# An antibody Fv against the β-sheet face of a FeoA-like domain

The surface covered in this design was a patch of β-strands, together with the loops and helices along its edges. It belongs to a ferrous iron transporter FeoA-like domain-containing protein from Erysipelotrichaceae.

Target sequence: MPLTLADVGKAYTIVRITGKDEVRTHLRNLGFVENGIVSIVSSINGNLIVEVKDCRMAMNESLARRIMV

Starting Fv, VH and VL: VH: EVQLVESGGDLVKPGGSLKLSCAASGFTFRRYFMSWVRQTPDKRLEWVATILNILDSTYYPDSVKGRFTISRDNAKNTLYLQMSSLKSEDSAMYYCARNGIGRPYGMDYWGQGTLVTVSA VL: DIVMTQSPSSLTVTAGEKVTMSCTSSQSLYQSKDKKNFLTWYQQKPGQPPKVLIYWASTRASGVPDRFTGSGSGTDFTLTISSVQAEDLAVYYCQNYNPFRSTFGGGTKLELK

Here is the predicted structure of the unmutated complex.
């Protein structure tokens, strides 16, 4: 499922990253990789604050939909 | 110790341009999204820009959209605000602020501000 | 945009009195996924930038005295100071805290006699 449908506060394993090569490369460089662990810290009107590798990052819903868990 | 130090405030004429800087230290700058907030002479607070730490997405209220551009240089730990087409209502103290997204949930560190005055 | 309205605009009280001030929003600040109200209170003392006082409507920030209490939910929020101290002289702002589109109330100025 897209990360945008995941529950706040639960850890999920990343299955794949979708979208164009540019976006996928950016997400991988930030630590979003297959078999990596991600969680949602907070959601504000469809904008997500996520945690990966003990680093908190903000992303919009469009970008977060690219992360499949 | 978290510190935010704004600079670049000045007296400018209407229609003019100005670029503000904010030097950040004491935290991992690239991990935070950053905002500019201004305080007008009547002491009202207005959020004016936010930049994210992923893909550098930016957000503005209608009052400044198209005239202000927020940017960041993560290598220099510096936040910027490029202002153009300045109006008298843009006169304010401009604060650089860090966005807390845990404990606390709010703008948890602010600089001392830099003063912008737009006057003929 | 969510309009934040604070009342009263100013208060003058004697030290030791209880103070209550109001903040209302034009839309609910409750975020159901997070189960929190994204309402933040700031204290701004003269000559200083604002500081976070209360977040999530009712959670005190680190170092904030117990005399400060935030309450309310949805669209109606209250900040209470149970026994005002001299150092509480400040302007108090509420905020719809949304990093992507925040709005602030107009402030309540607290003065001591």
């Amino acid at each position: 499922m897209p990360l945008t449908l995941a529950d706040v506060g639960k850890a999920y394993t990343i299955v794949r990253i979708t979208g164009k090569d540019e976006v996928r490369t950016h997400l991988r460089n930030l630590g979003f990789v297959e078999n990596g662990i991600v969680s949602i810290v907070s959601s504000i009107n469809g904008n997500l604050i996520v945690e990966v590798k003990d680093c908190r990052m903000a992303m919009n819903e469009s970008l977060a939909r690219r992360i499949m868990v | 110790e978290v510190q935010l130090v704004e600079s670049g405030g000045d007296l400018v004429k209407p229609g003019g341009s100005l670029k503000l800087s904010c030097a950040a230290s004491g935290f991992t700058f690239r991990r935070y999204f950053m905002s500019w907030v201004r305080q007008t002479p009547d002491k009202r607070l207005e959020w004016v820009a936010t930049i994210l730490n992923i893909l550098d997405s930016t957000y503005y209220p209608d009052s400044v959209k198209g005239r202000f551009t927020i940017s960041r240089d993560n290598a220099k730990n510096t936040l910027y605000l490029q202002m153009s087409s300045l109006k008298s209502e843009d006169s304010a103290m401009y604060y650089c602020a860090r966005n807390g997204i845990g404990r606390p949930y709010g703008m948890d560190y602010w600089g001392q501000g830099t003063l912008v005055t737009v006057s003929a | 945009d969510i309009v934040m309205t604070q009342s009263p605009s100013s208060l003058t009280v004697t030290a030791g009195e209880k103070v209550t001030m109001s903040c209302t929003s034009s839309q609910s600040l409750y975020q159901s996924k997070d189960k929190k109200n994204f309402l933040t209170w700031y204290q701004q003392k003269p000559g200083q930038p604002p500081k976070v006082l209360i977040y999530w409507a009712s959670t005190r920030a680190s170092g904030v005295p117990d005399r400060f209490t935030g309450s309310g939910s949805g669209t109606d929020f209250t900040l209470t100071i149970s026994s005002v101290q001299a150092e509480d002289l400040a302007v108090y702002y509420c905020q719809n805290y949304n990093p992507f589109r925040s709005t602030f109330g107009g402030g309540t100025k607290l003065e001591l006699k």

Residues are numbered sequentially along each chain rather than by an antibody scheme. Binder residues are marked VH or VL, and unmarked ones belong to the target. Every structure and outcome here was computed, and none was measured.

The starting Fv had no reliable modelled position on the target. Each variant was built on the running best and compared with it.

## The VH loops and VL CDR3

VH N99D gave a predicted gain and became the running best. The Fv now settled into a pose, although VH Asp99, in CDR3, made no consistent contact with the target. Trading an amide for a carboxylate may have helped to organize the loop, but the contacts offered no explanation.

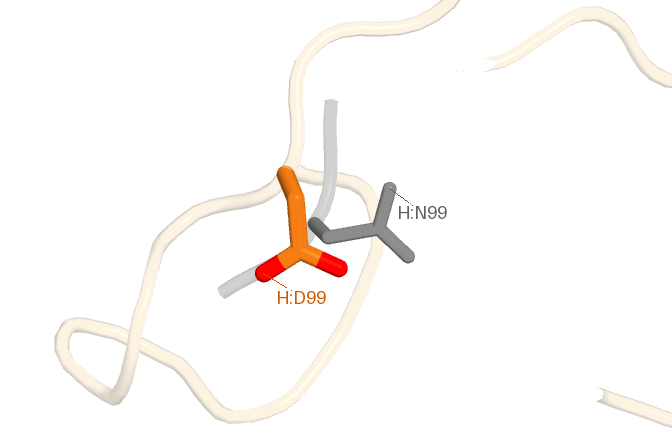
VH N99D, with no target residue near enough to draw; close-ups show the old side chain in gray, the new in orange and target residues in blue. In every panel, a dashed line is a polar contact in that particular model; a bond that most other predictions lack is treated as absent in the text.

VH I101V + VL T59N left predicted affinity about level and was not kept. VH Ile101 had packed against Ile49 and Arg56, with a hydrogen bond from its backbone to Arg56. The shorter valine retained both interactions with Arg56 but no longer reached Ile49. VL position 59, in CDR2, had no lasting target contact as either residue.

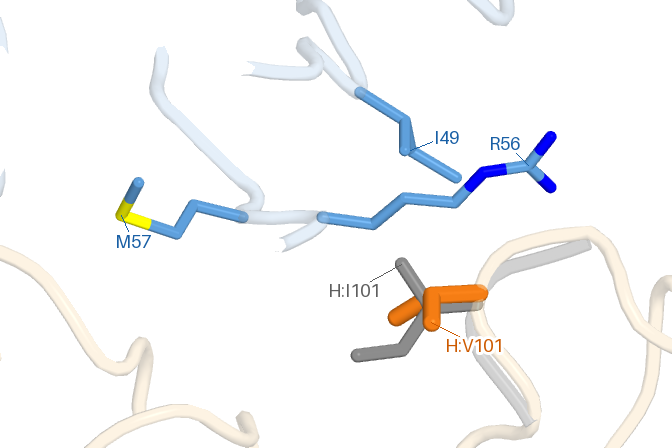
VH I101V beside Ile49, Arg56 and Met57.

VH L55M was predicted to be harmless, but brought no benefit and was set aside. Like leucine, methionine at this CDR2 position leaned on the helical His26 and hydrogen-bonded to it through the backbone. Either flexible hydrophobic side chain seemed to serve.

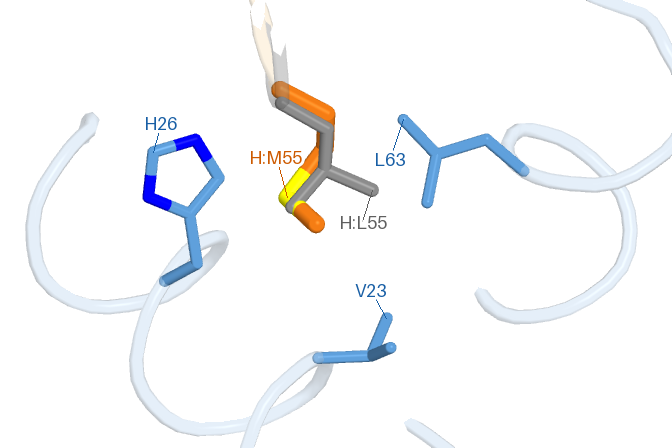
VH L55M near Val23, His26 and Leu63.

With VH I101V + VL F100L, predicted affinity rose, and both mutations were carried forward. The valine again held Arg56 and gave up Ile49. In VL CDR3, Phe100 had rested on Asn47 and Ala58, whereas leucine lay against Asn47 and Asn60. Hydrogen bonds from VH Asn53 to the Arg56 backbone and from VH Tyr105 to Ser42 disappeared. The earlier neutral result with VH I101V points toward the leucine as the helpful change, though it was never tested alone.

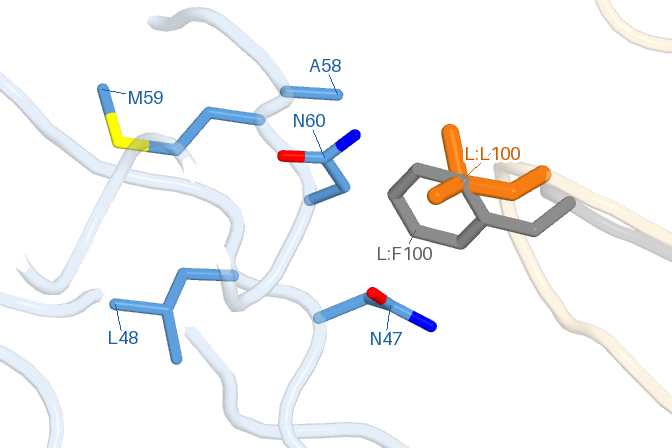
VL F100L among Asn47, Leu48, Ala58, Met59 and Asn60.

VL N98L made the Fv far less likely to bind, by the model, and was dropped. VL Asn98 had packed on Ile44, and with leucine there the complex had no dependable pose. A hydrophobe might look well suited to an isoleucine neighbor, but this spot probably also needed the amide's ability to form hydrogen bonds.

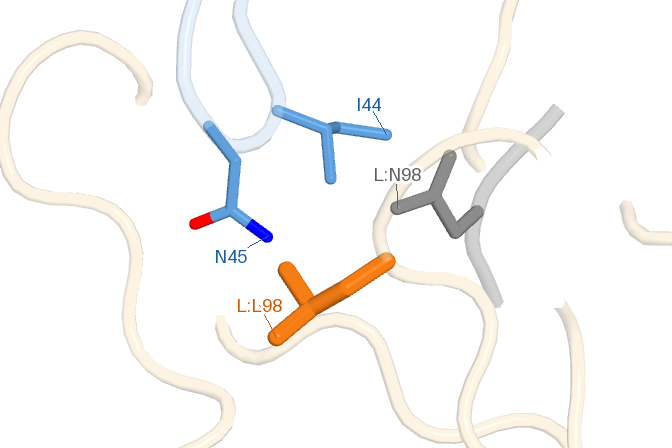
VL N98L, overlaid on the earlier design's pose, beside Ile44 and Asn45.

VH F33I produced a better predicted binder and took over as the running best. Both side chains at this CDR1 position packed on Ala58. With isoleucine, VH Val101 also reached Ile49, and VL Pro99 met Ala58. Removing the bulky ring may have let neighboring loops sit closer to the sheet.

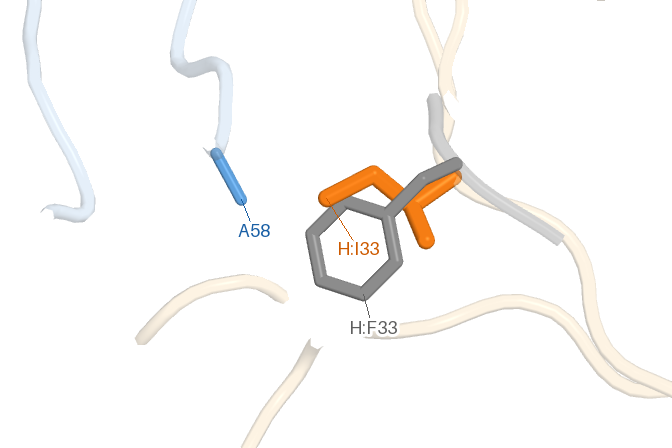
VH F33I next to Ala58.

## The strand from Val41 to Ile44 and its surroundings

VH Y105L brought a large predicted loss and was discarded. The CDR3 tyrosine had lain against Ser42, while leucine found no stable contact. Elsewhere, VH Tyr59 lost its hydrogen bond to Asn60, VL Gln31 came off Ile44, VL Pro99 shifted from Ile49 to Ile44, and VL Lys33 picked up Val8. The tyrosine's reach and flat shape may have helped to seat the whole Fv.

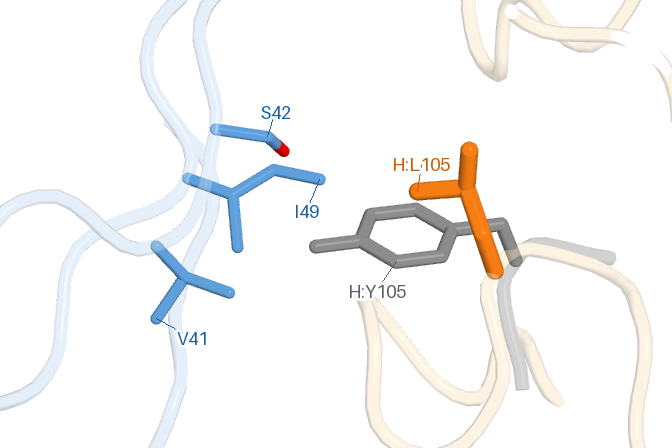
VH Y105L facing Val41, Ser42 and Ile49.

Predicted affinity fell sharply with VH D99E, so aspartate stayed. Although VH Asp99 had no regular target contact, lengthening it by a methylene left the Fv without a convincing pose. Since asparagine had also lacked one, the position seemed to need both a negative charge and a short side chain, perhaps to support CDR3 from within.

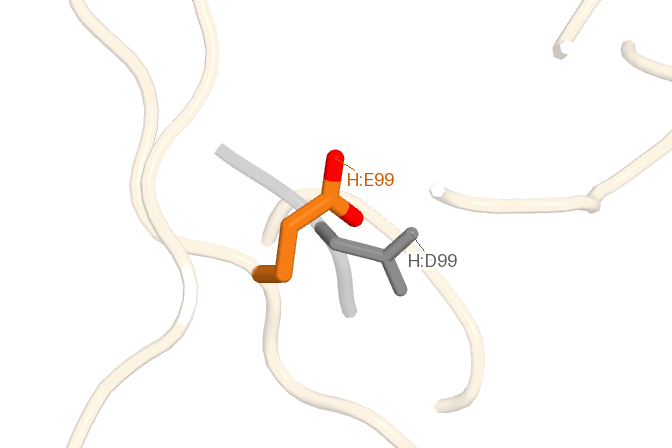
VH D99E, with no target residue close enough to be shown.

VL D34S made little predicted difference and was not adopted. In CDR1, VL Asp34 had packed on Val8, Ser42 and Ser43 and hydrogen-bonded to the Ser43 backbone. Serine kept the bond but shed the packing, while VL Gln31 gained packing against Asn45. A small polar group appeared sufficient, even without a charge.

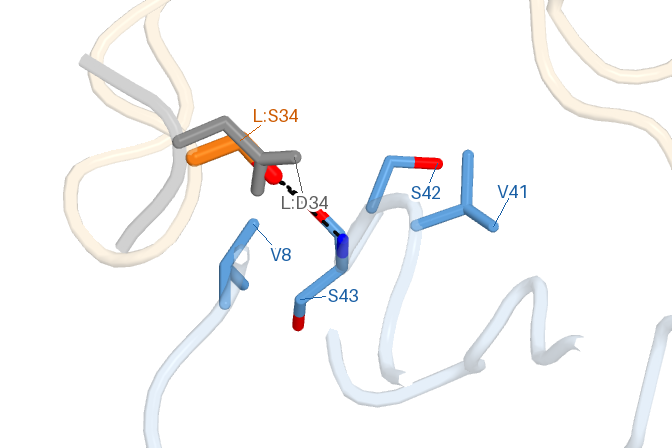
VL D34S alongside Val8, Val41, Ser42 and Ser43.

VH G102W + VL Q31F was predicted to be very harmful, and neither mutation was retained. VH Gly102 had only grazed Ile49 and Arg56. Tryptophan packed on Arg56, but VH Val101 lost its packing and hydrogen bond there, and VH Arg31 left Cys55. VL Gln31 had packed on Ile44 and hydrogen-bonded to Asn45, including its backbone. Phenylalanine touched both residues but could not make those bonds, and VL Lys33 gained Val8. Either aromatic substitution could have been responsible.

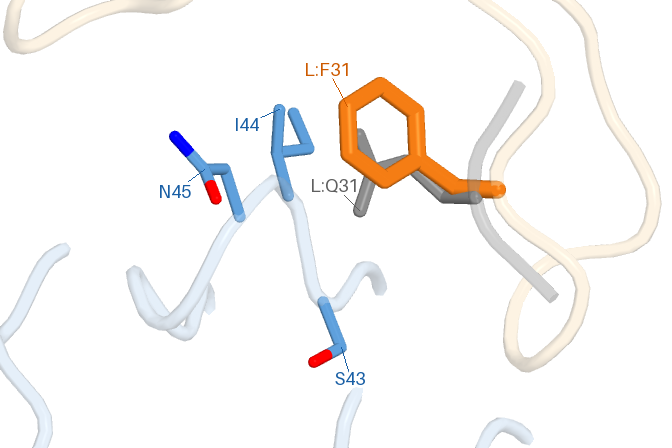
VL Q31F by Ser43, Ile44 and Asn45.

VH Y105W gave a much poorer predicted binder and was rejected. Tryptophan spread beyond tyrosine's contact with Ser42 to Val41 and Ile49, and VL Asp34 gained a hydrogen bond to Ser42. However, VL Phe38 came away from Ser42 and VL Pro99 from Ala58. Taken with the leucine result, this suggested a space that fitted tyrosine closely, where a larger ring disturbed its neighbors.

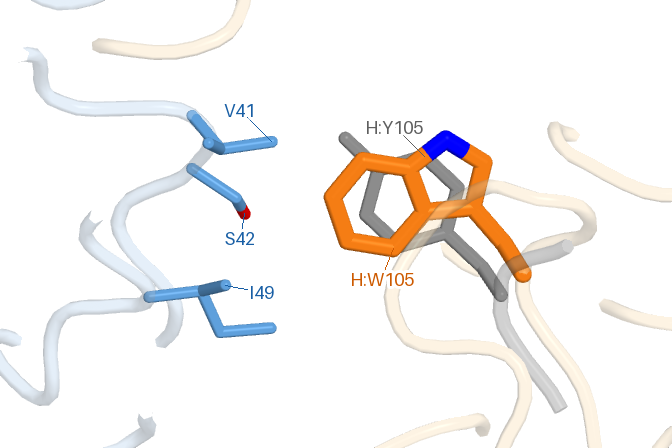
VH Y105W against Val41, Ser42 and Ile49.

For VL Q31F + VL Y97W, predicted affinity dropped steeply, and the running best stood. Phenylalanine kept Ile44 but again forfeited the bonds to Asn45. In CDR3, tryptophan added Ile49 to the Ile44 contact that VL Tyr97 had made. VH Asn53 gained a bond to the Ala58 backbone and VH Ile54 moved from Met57 to Leu27, while VL Asp34 lost Val8 and VL Pro99 lost Ala58. Appearing in both of these poor pairs made VL Q31F a suspect, without proving it the cause.

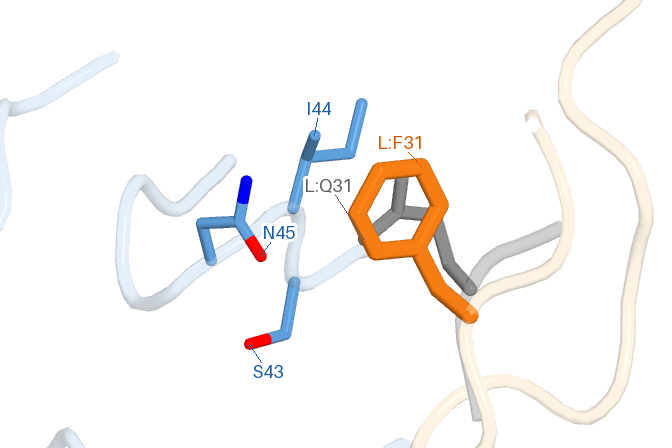
VL Q31F, from the variant with VL Y97W, near Ser43, Ile44 and Asn45.

VH L52A + VL Y97H led to a large predicted loss and went no further. VH Leu52, in CDR2, had packed on Ala58 and VL Tyr97 on Ile44, and each smaller replacement only brushed its partner. VL Lys33 also left Ser43, though VH Tyr105 gained a hydrogen bond to the Val41 backbone. Thinner packing was a plausible cause, but the two effects could not be separated.

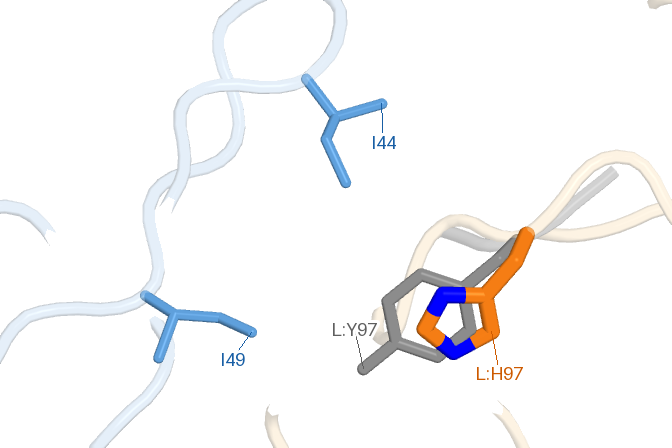
VL Y97H near Ile44 and Ile49.

VL D34Q lowered predicted affinity and was not carried forward. Glutamine kept aspartate's bond to the Ser43 backbone and added one to the Val41 backbone. It still packed on Val8 and Ser42, though not Ser43, and VH Leu55 gained Val23. Given that serine was tolerated, the extra length may have been awkward at this strand despite the added bond.

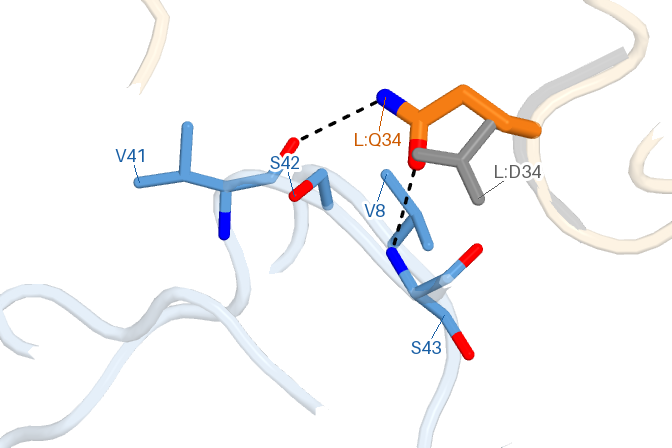
VL D34Q beside Val8, Val41, Ser42 and Ser43.

## VH CDR2 over Ala58

VH L52Q left the Fv much less likely to bind, by the model, and was dropped. Where leucine had packed on Ala58, glutamine only skimmed Ala58, Met59, Asn60 and Leu63. The long polar side chain apparently gave up a hydrophobic contact without finding a firm replacement.

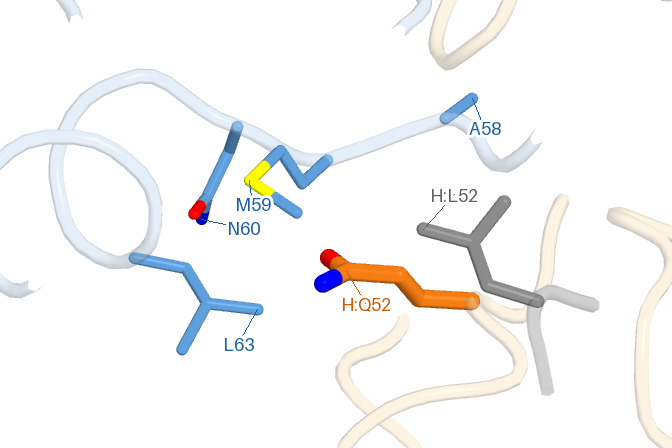
VH L52Q near Ala58, Met59, Asn60 and Leu63.

VH L52D was predicted to be helpful and became the running best. Aspartate also had only a faint contact with Ala58, so lost packing alone could not account for the glutamine result. Its neighbors did more: VH Asn53 bonded to the Ala58 backbone, the VH Ile54 backbone bonded to His26, and VH Leu55 packed on Val23. A short carboxylate may have shaped the loop in a way that leucine, alanine and glutamine could not, though some of these contacts had also appeared in poorer variants.

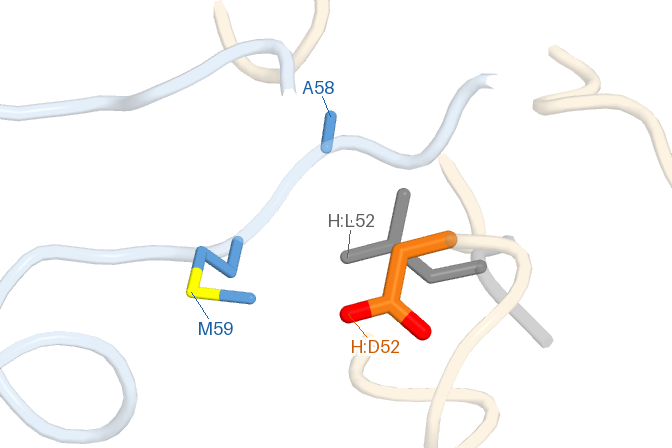
VH L52D next to Ala58 and Met59.

## The assembled interface

The best design overall carried VH F33I + L52D + N99D + I101V and VL F100L. It was a far better predicted binder than the start, with a confidently modelled interface.

Final Fv: VH: EVQLVESGGDLVKPGGSLKLSCAASGFTFRRYIMSWVRQTPDKRLEWVATIDNILDSTYYPDSVKGRFTISRDNAKNTLYLQMSSLKSEDSAMYYCARDGVGRPYGMDYWGQGTLVTVSA VL: DIVMTQSPSSLTVTAGEKVTMSCTSSQSLYQSKDKKNFLTWYQQKPGQPPKVLIYWASTRASGVPDRFTGSGSGTDFTLTISSVQAEDLAVYYCQNYNPLRSTFGGGTKLELK

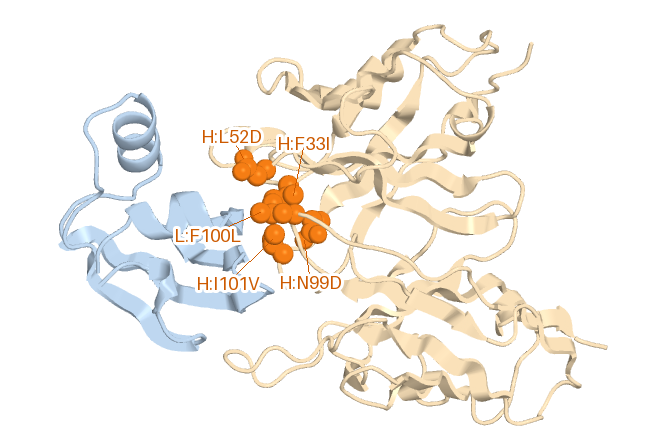
The whole final complex, with the target in pale blue, the binder in pale orange and side chains that differ from the start as orange spheres.

## What this target wants from a binder

Over the middle of the sheet, the predictions favored compact nonpolar side chains: VH Ile33, VL Pro99 and VL Leu100 around Ala58, and VH Val101 on Ile49 and Arg56, with tyrosine as the best fit tried at VH 105. VH Ile54 and Leu55 supplied hydrophobic contact toward the helices, covering Val23, His26, Leu30 and Leu63. VH Arg103 formed a salt bridge with Glu51, although it also lay near the like-charged Arg56.

From Ser42 to Asn47, the predictions favored aromatic packing mixed with hydrogen bonding. VL Phe38 and Tyr97 rested on Ile44, VL Gln31 bonded to Asn45, and VL Asn98 bonded to Asn47 and the Ile44 backbone. A short polar residue at VL 34 engaged the Ser43 backbone. Aspartate was preferred at VH 52 and 99, despite little or no direct contact.

The predictions argued against lengthening those aspartates or VL Asp34, making VL 98 hydrophobic, and swapping VH Tyr105 for leucine or tryptophan. Every variant that introduced a tryptophan fared much worse, even though the new ring made extra contact each time.